# Antibody substitutions against the CobW C-terminal domain of YjiA

The target is the CobW C-terminal domain of the Escherichia coli zinc chaperone YjiA: ISSIVVELDYPVDISEVSRVMENLLLESADKLLRYKGMLWIDGEPNRLLFQGVQRLYSADWDRPWGDEKPHSTMVFIGIQLPEEEIRAAFAG

The starting antibody Fv, with heavy (HC) and light (LC) chains each numbered sequentially: VH: QVQLVQSGAEVKKPGASVKVSCKASGYEPKPQIMHWVRQAPGQGLEWMGYIFPNLDLRKYNEKFKGKATMTSDTSASTAYMELSSLRSDDTAVYYCAREVDFFVGLDIYWGQGTTVTVSS VL: DIVMTQSPSTLSASVGDRVTITCKASQSVDSYLAWYQQKPGKAPKLLISDASRLQSGVPSRFSGSGSGTEFTLTISSLQPDDFATYFCQQLKRRPTTFGQGTKLEIK

Structure prediction before any mutation:
Amino acid sequence: ISSIVVELDYPVDISEVSRVMENLLLESADKLLRYKGMLWIDGEPNRLLFQGVQRLYSADWDRPWGDEKPHSTMVFIGIQLPEEEIRAAFAG
Amino acid sequence: QVQLVQSGAEVKKPGASVKVSCKASGYEPKPQIMHWVRQAPGQGLEWMGYIFPNLDLRKYNEKFKGKATMTSDTSASTAYMELSSLRSDDTAVYYCAREVDFFVGLDIYWGQGTTVTVSS
Amino acid sequence: DIVMTQSPSTLSASVGDRVTITCKASQSVDSYLAWYQQKPGKAPKLLISDASRLQSGVPSRFSGSGSGTEFTLTISSLQPDDFATYFCQQLKRRPTTFGQGTKLEIK
Repeated sequence: ISSIVVELDYPVDISEVSRVMENLLLESADKLLRYKGMLWIDGEPNRLLFQGVQRLYSADWDRPWGDEKPHSTMVFIGIQLPEEEIRAAFAG
Repeated sequence: QVQLVQSGAEVKKPGASVKVSCKASGYEPKPQIMHWVRQAPGQGLEWMGYIFPNLDLRKYNEKFKGKATMTSDTSASTAYMELSSLRSDDTAVYYCAREVDFFVGLDIYWGQGTTVTVSS
Repeated sequence: DIVMTQSPSTLSASVGDRVTITCKASQSVDSYLAWYQQKPGKAPKLLISDASRLQSGVPSRFSGSGSGTEFTLTISSLQPDDFATYFCQQLKRRPTTFGQGTKLEIK
């Protein structure tokens, strides 16, 4: 079991993240067991909490960023995860 | 299988507004993104924006900010798009399109389209 | 915005022909590209997602290839049902954008 943490310091669009996640799940479904994150969504005051197990996920608004500097943190948990590929998927 | 049924064709005068509806029927897992796309006569397809009703989240193409307003009624499984201050160049077919579940599927379902004609 | 340019704009072909339609992006869209078929008075129908993934129920004579900035849609043996307009769409960046279309006509 290993984990990969990806941090992004820019606001993201949920539809674009969805495309990245969809592609990762298609390519690595047998290795990617769980994922979770806190996303900084462009134009939104609240943190977006998401988590999933393979293709099953939930996404809900969490508390506002408030005075905290917004940023996104995503954690990928699995077996022999393709770390370089996962990081590259979010490099833009 | 999801089907998207849109409201009927509309003929409007310049300065009026129109509200197009898009009702989803059949089984729909959550959460769901609804896109709006237009096709003007003799032109290609233009993405107008999306609404993610579960999160009350809307994103617009900058070209349509101030022109289009997207809303939804989740209890009726219906998305809406209102176009304000209509001009003749708003004449187009307007489509709704639904992505199958976030992280689950890769298919996209389109409504049949709603023709909006703006003429004097 | 990412500009998608299709070529050719119009293509005349006969049943049984092999046809190729090209889509170029003004900057890399990786593999986040879709192909659609549209017949007059109908909504677009998704054929290919992620540059090369054939959608369920789409005949195997359709195929897609490419990555980055240049993509192709190929129909290996044209059938009467295939005469339509074809669009590409990039899904890398908001606003997602479409090519201007390629009209495939019977010769």

All structures and outcomes here are computed rather than measured, with each effect drawn from a comparison of predicted interfaces.

## HC Phe103→Gly

What happens when CDR-H3 gives up an aromatic ring?

Result: Predicted affinity increases, and this mutant becomes the working design. The phenylalanine lies against target Met21, Leu25, Tyr35 and Tyr57, whereas glycine makes a backbone hydrogen bond to target Arg55. Its flexibility may let the loop settle more comfortably.

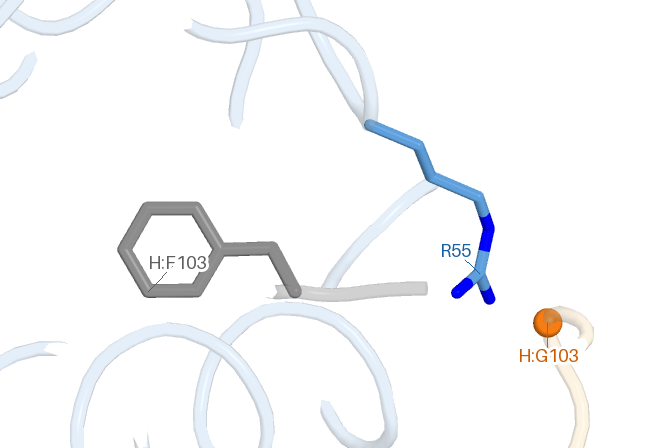
HC Phe103→Gly near target Arg55, with the old binder overlaid on the new pose (old residue gray, new orange, target blue). These views use one predicted model apiece and draw its polar contacts as dashes; only those that persist from model to model count as bonds in the text.

## LC Arg53→Leu/Lys92→Asn

Can CDR-L2 and CDR-L3 each spare a positive charge?

Result: Predicted affinity decreases sharply, so neither substitution is kept. LC Arg53 only grazes target Leu26, as LC Lys92 does target Glu16, yet the mutant cannot be placed reliably. Such light contacts do not explain the loss.

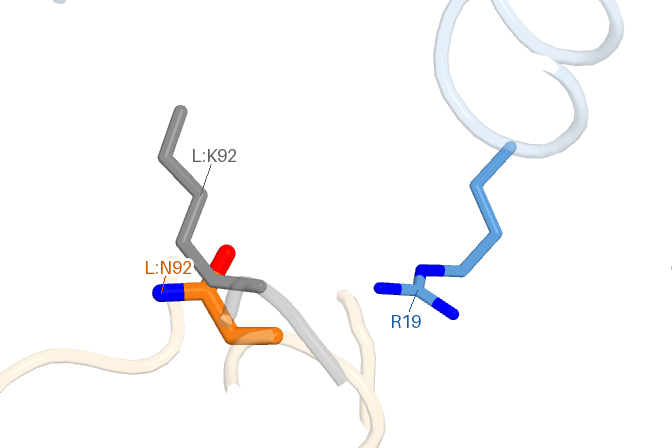
LC Lys92→Asn with target Arg19.

## LC Leu91→Trp

How does a much larger side chain fare in CDR-L3?

Result: Predicted affinity is about level, and leucine stays. It rests against target Arg19 and hydrogen-bonds to it through the backbone. Tryptophan has no consistent contact and the antibody sits differently, so the ring may not fit the original arrangement.

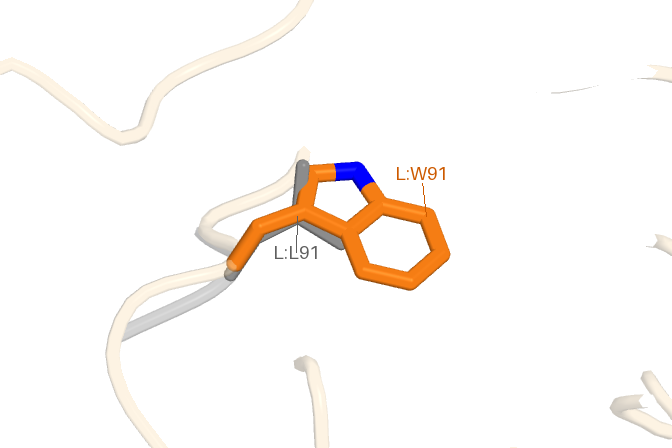
LC Leu91→Trp, with the old binder overlaid on the new pose.

## HC Pro31→Lys/Val100→Arg

What do added positive charges do in CDR-H1 and CDR-H3?

Result: Predicted affinity increases slightly, and both join the working design. Neither old residue has a steady target contact, and of the new ones only HC Lys31 brushes target Tyr57. However, the backbone of HC residues 103 to 105 gains hydrogen bonds to target Glu22, suggesting an indirect benefit that cannot be assigned to either substitution.

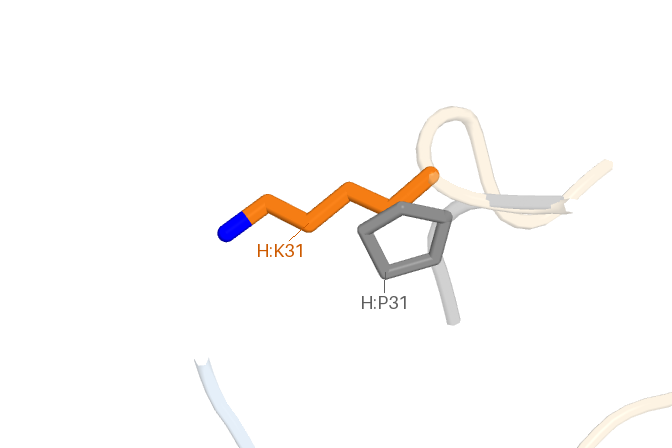
A close-up of HC Pro31→Lys.

## LC Thr96→Lys

Does a long, charged side chain suit this CDR-L3 position?

Result: Predicted affinity decreases, so threonine remains. It just reaches target Arg19, while lysine hydrogen-bonds to target Ser15. Meanwhile, HC Phe102 loses its packing against target Ser18 and Met21, which may outweigh the contacts gained.

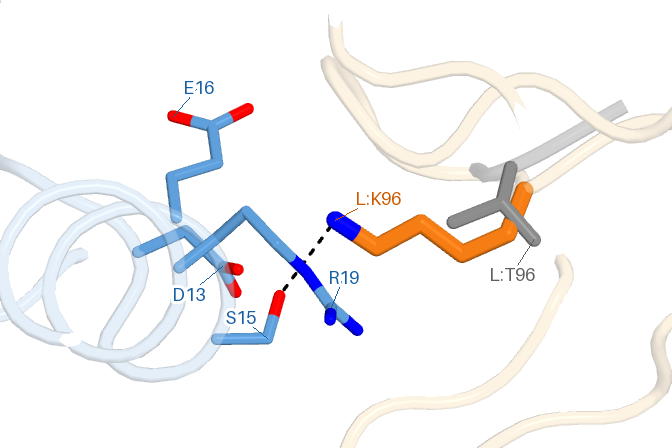
LC Thr96→Lys with target Asp13, Ser15, Glu16 and Arg19.

## HC Leu55→Glu

What if a CDR-H2 leucine becomes acidic?

Result: A large decrease in predicted affinity rules this mutant out. Leucine nestles against target Leu48, Ala59, Asp60 and Trp61, with a backbone hydrogen bond to that tryptophan. With glutamate, no dependable binding arrangement emerges. Burying a charge against this largely hydrophobic patch, beside an aspartate, is probably costly.

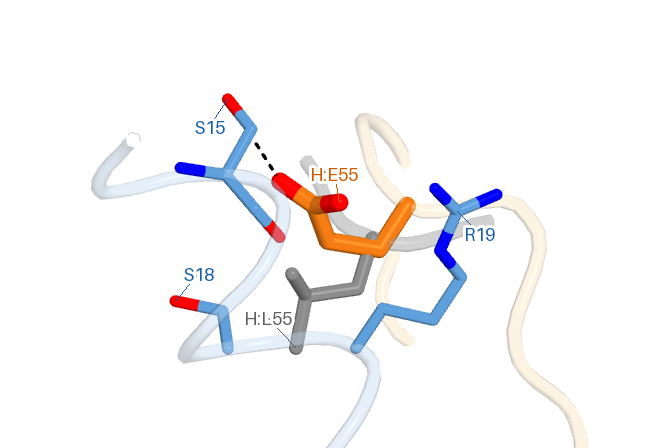
HC Leu55→Glu with target Ser15, Ser18 and Arg19, the old binder overlaid on the new pose.

## HC Lys31→Gly

How much does this CDR-H1 side chain matter?

Result: Predicted affinity hardly moves, and lysine is retained. Glycine gives up the faint contact with target Tyr57, so the lysine side chain seems to contribute little here.

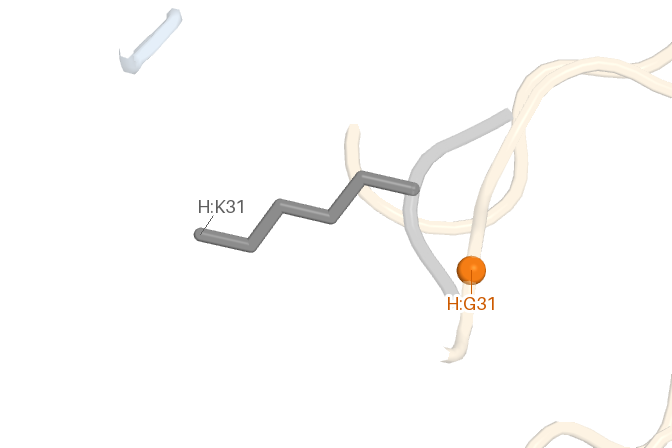
HC Lys31→Gly, with the old binder overlaid on the new pose.

## HC Asn54→Gln and LC Arg93→Ser/Thr96→Leu

What follows when a longer CDR-H2 amide accompanies two CDR-L3 substitutions?

Result: Predicted affinity decreases, and all three are dropped. Either amide at HC 54 hydrogen-bonds to the backbone of target Ala59, and either residue at LC 96 skims target Arg19. LC Ser93, however, loses arginine's salt bridge to target Glu16 and its hydrogen bond to the backbone of target Gly92. That is a plausible cause, though it is not isolated.

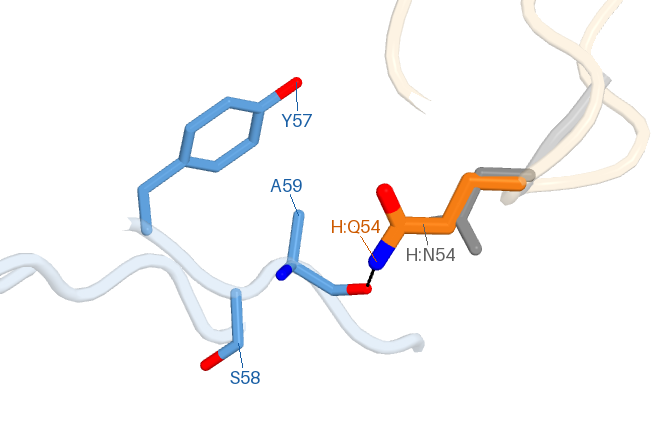
HC Asn54→Gln with target Tyr57, Ser58 and Ala59.

## HC Gly105→Asn and LC Arg93→Ile/Arg94→Lys

What if a CDR-H3 glycine gains a side chain while both CDR-L3 arginines are replaced?

Result: Predicted affinity decreases steeply, leaving the working design as it is. HC Asn105 lies against target Glu22 and Leu26 but lacks glycine's backbone bond to the former. LC Ile93 cannot keep the salt bridge to target Glu16, and LC Lys94 pairs with target Asp13 and Glu16 instead of Asp13 and Asp42. HC Glu99 also loses its bridge to target Arg19, so the cost may be spread across several polar links.

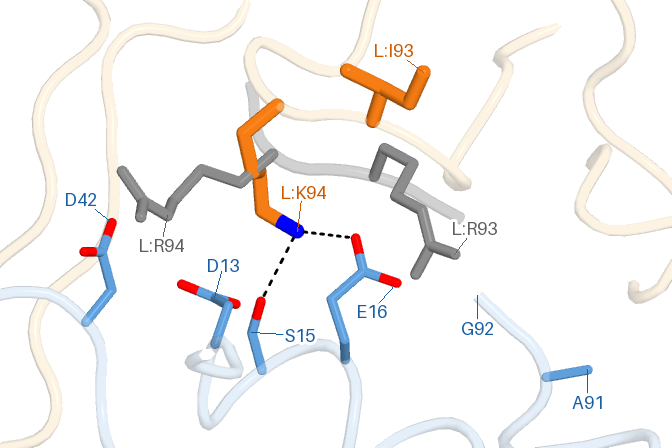
LC Arg93→Ile/Arg94→Lys with target Asp13, Ser15, Glu16, Asp42 and Gly92.

## HC Val104→Tyr

How does tyrosine compare with valine in CDR-H3?

Result: The mutant shows increased predicted affinity and becomes the working design. Tyrosine preserves valine's backbone hydrogen bond to target Glu22 and adds packing against target Arg55. Aromatic rings often sit well beside arginine's flat, charged end, which may explain the gain.

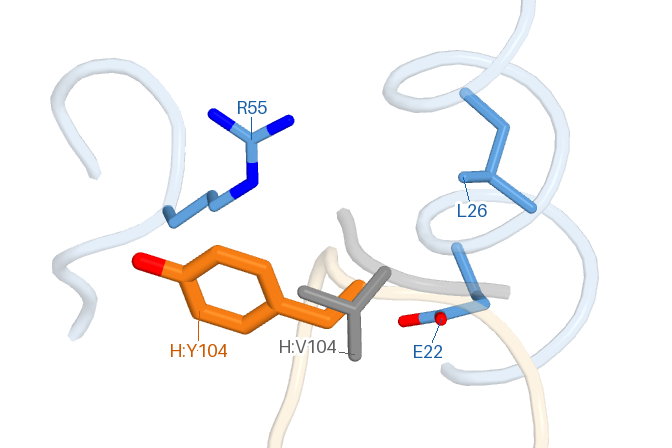
HC Val104→Tyr with target Glu22, Leu26 and Arg55.

## LC Arg94→Asn

Can a neutral amide stand in for this CDR-L3 arginine?

Result: Predicted affinity is essentially unchanged, so the working design keeps arginine. Its salt bridges to target Asp13 and Asp42 give way in the mutant to hydrogen bonds with target Asp13 and Ser15, while the backbone bond to target Glu16 survives. The two arrangements appear comparable.

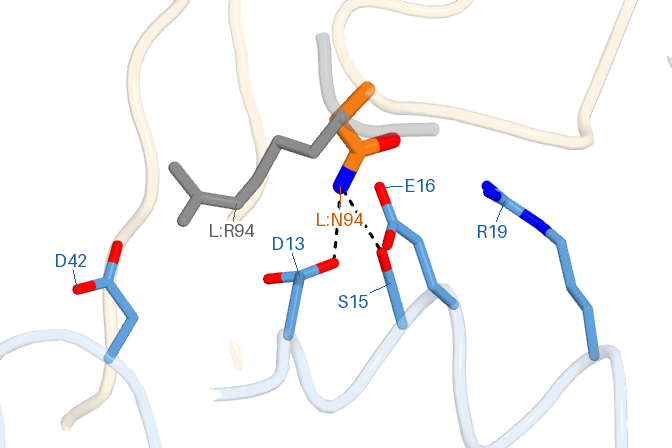
LC Arg94→Asn with target Asp13, Ser15, Glu16 and Asp42.

## HC Lys59→Arg

Does the choice of basic residue matter here in CDR-H2?

Result: There is no appreciable change in predicted affinity, and lysine stays. Both residues hydrogen-bond to the backbone of target Asp42 and form a salt bridge with target Glu44, so either seems to serve this acidic loop.

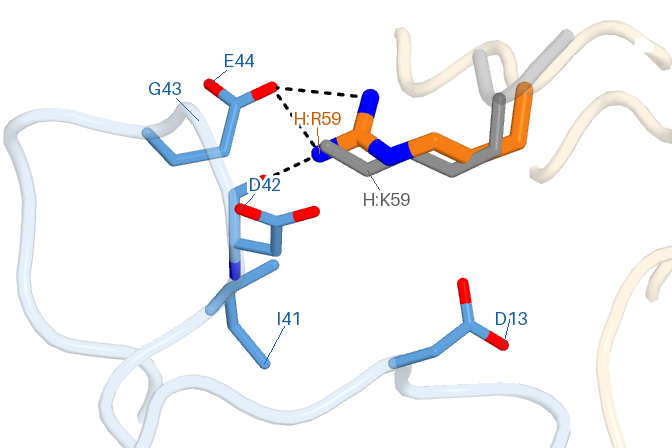
HC Lys59→Arg with target Asp13, Ile41, Asp42 and Glu44.

## HC Asn54→Leu/Asp101→Leu and LC Arg94→Asn

What happens when leucines in CDR-H2 and CDR-H3 accompany the CDR-L3 asparagine?

Result: Predicted affinity increases, and all three are carried forward. Beforehand, neither HC Asn54 nor HC Asp101 holds a steady target contact. Now HC Leu101 fits against target Ser18 and Tyr57, and HC Leu54 lightly touches target Tyr57 and Ala59. LC Asn94 again trades salt bridges for hydrogen bonds. Since that trade alone makes little difference, the leucines probably supply the gain, though their shares are unknown.

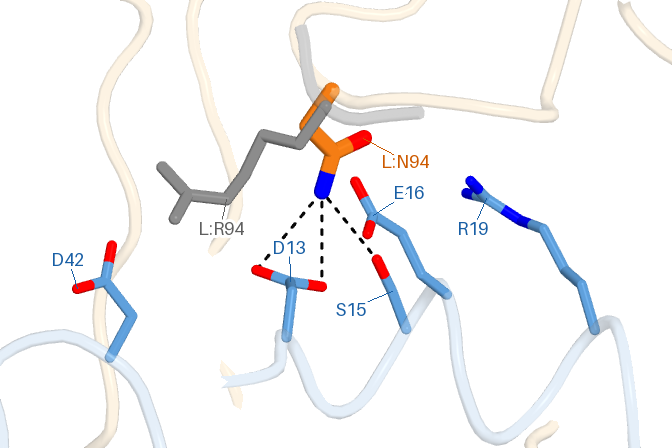
LC Arg94→Asn among target Asp13, Ser15, Glu16, Arg19 and Asp42.

## HC Tyr50→Leu/Tyr104→Trp and LC Leu91→Asp

What comes of replacing tyrosines in CDR-H2 and CDR-H3 while adding an acid to CDR-L3?

Result: Predicted affinity decreases greatly, and none is adopted. In the working design, HC Tyr50 hydrogen-bonds to target Asp13 and lies against Ser15, HC Tyr104 meets target Leu25, Gln54 and Arg55, and LC Leu91 holds target Arg19. The mutant's position on the target is uncertain. Disturbing three contact sites at once may be too much, but no single substitution can be blamed.

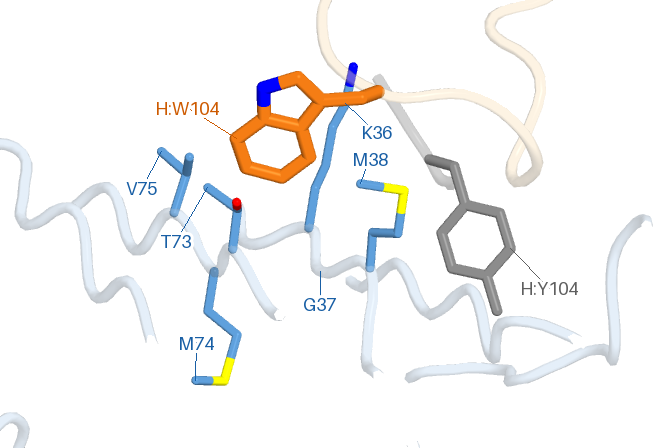
HC Tyr104→Trp with target Lys36, Met38, Thr73 and Val75, the old binder overlaid on the new pose.

## HC Tyr104→Asp and LC Asp50→Thr

What if CDR-H3 gains an acid while CDR-L2 loses one?

Result: Predicted affinity holds roughly steady, and the pair is set aside. HC Asp104 gives up tyrosine's contacts with target Leu25 and Gln54 but adds a salt bridge to target Arg55, which may compensate. Either residue at LC 50 only grazes target Asn23.

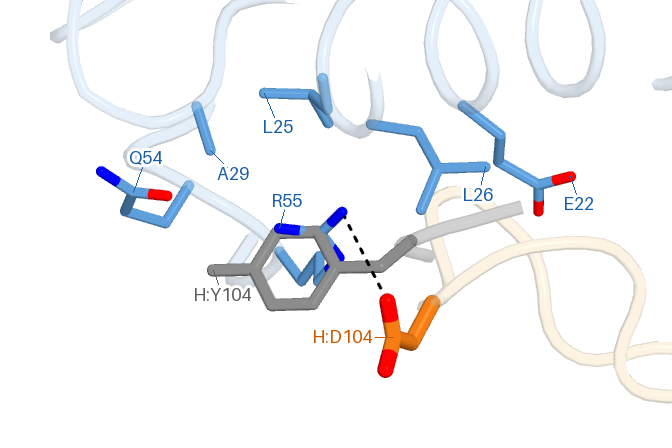
HC Tyr104→Asp with target Glu22, Leu25, Gln54 and Arg55.

## The final design

The best design overall carries HC Pro31→Lys/Asn54→Leu/Val100→Arg/Asp101→Leu/Phe103→Gly/Val104→Tyr and LC Arg94→Asn. Its predicted affinity is far above that of the start, and its interface is modelled with confidence.

Its sequence is: VH: QVQLVQSGAEVKKPGASVKVSCKASGYEPKKQIMHWVRQAPGQGLEWMGYIFPLLDLRKYNEKFKGKATMTSDTSASTAYMELSSLRSDDTAVYYCARERLFGYGLDIYWGQGTTVTVSS VL: DIVMTQSPSTLSASVGDRVTITCKASQSVDSYLAWYQQKPGKAPKLLISDASRLQSGVPSRFSGSGSGTEFTLTISSLQPDDFATYFCQQLKRNPTTFGQGTKLEIK

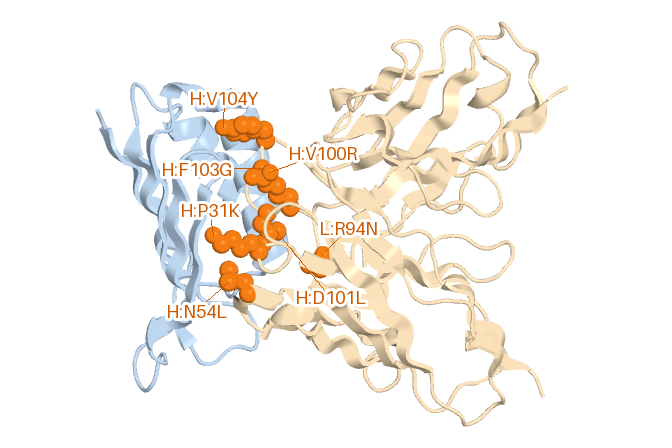
The final complex, with the target pale blue, the binder pale orange and side chains that differ from the start as orange spheres.

## What this target wants from a binder

The predictions favor hydrophobic side chains over the target's strands and the adjoining helix. HC Leu55 covers target Leu48 and Trp61, while HC Phe52, Leu101 and Phe102 gather around target Tyr57. In CDR-H3, glycine is preferred to phenylalanine at HC 103. HC 104 appears to benefit from engaging target Arg55, through tyrosine's ring or perhaps aspartate's charge.

Around that core, the favored designs supply polar partners: HC Tyr50 for target Asp13, HC Glu99 for target Arg19, and lysine or arginine at HC 59 for the loop around target Asp42. LC 94 can reach target Asp13 with either arginine or asparagine.

The predictions argue against glutamate at HC 55 and lysine at LC 96. Replacing LC Arg93, the LC Arg53 and Lys92 pair, or HC Tyr50 also looks risky, although that evidence comes only from combined substitutions.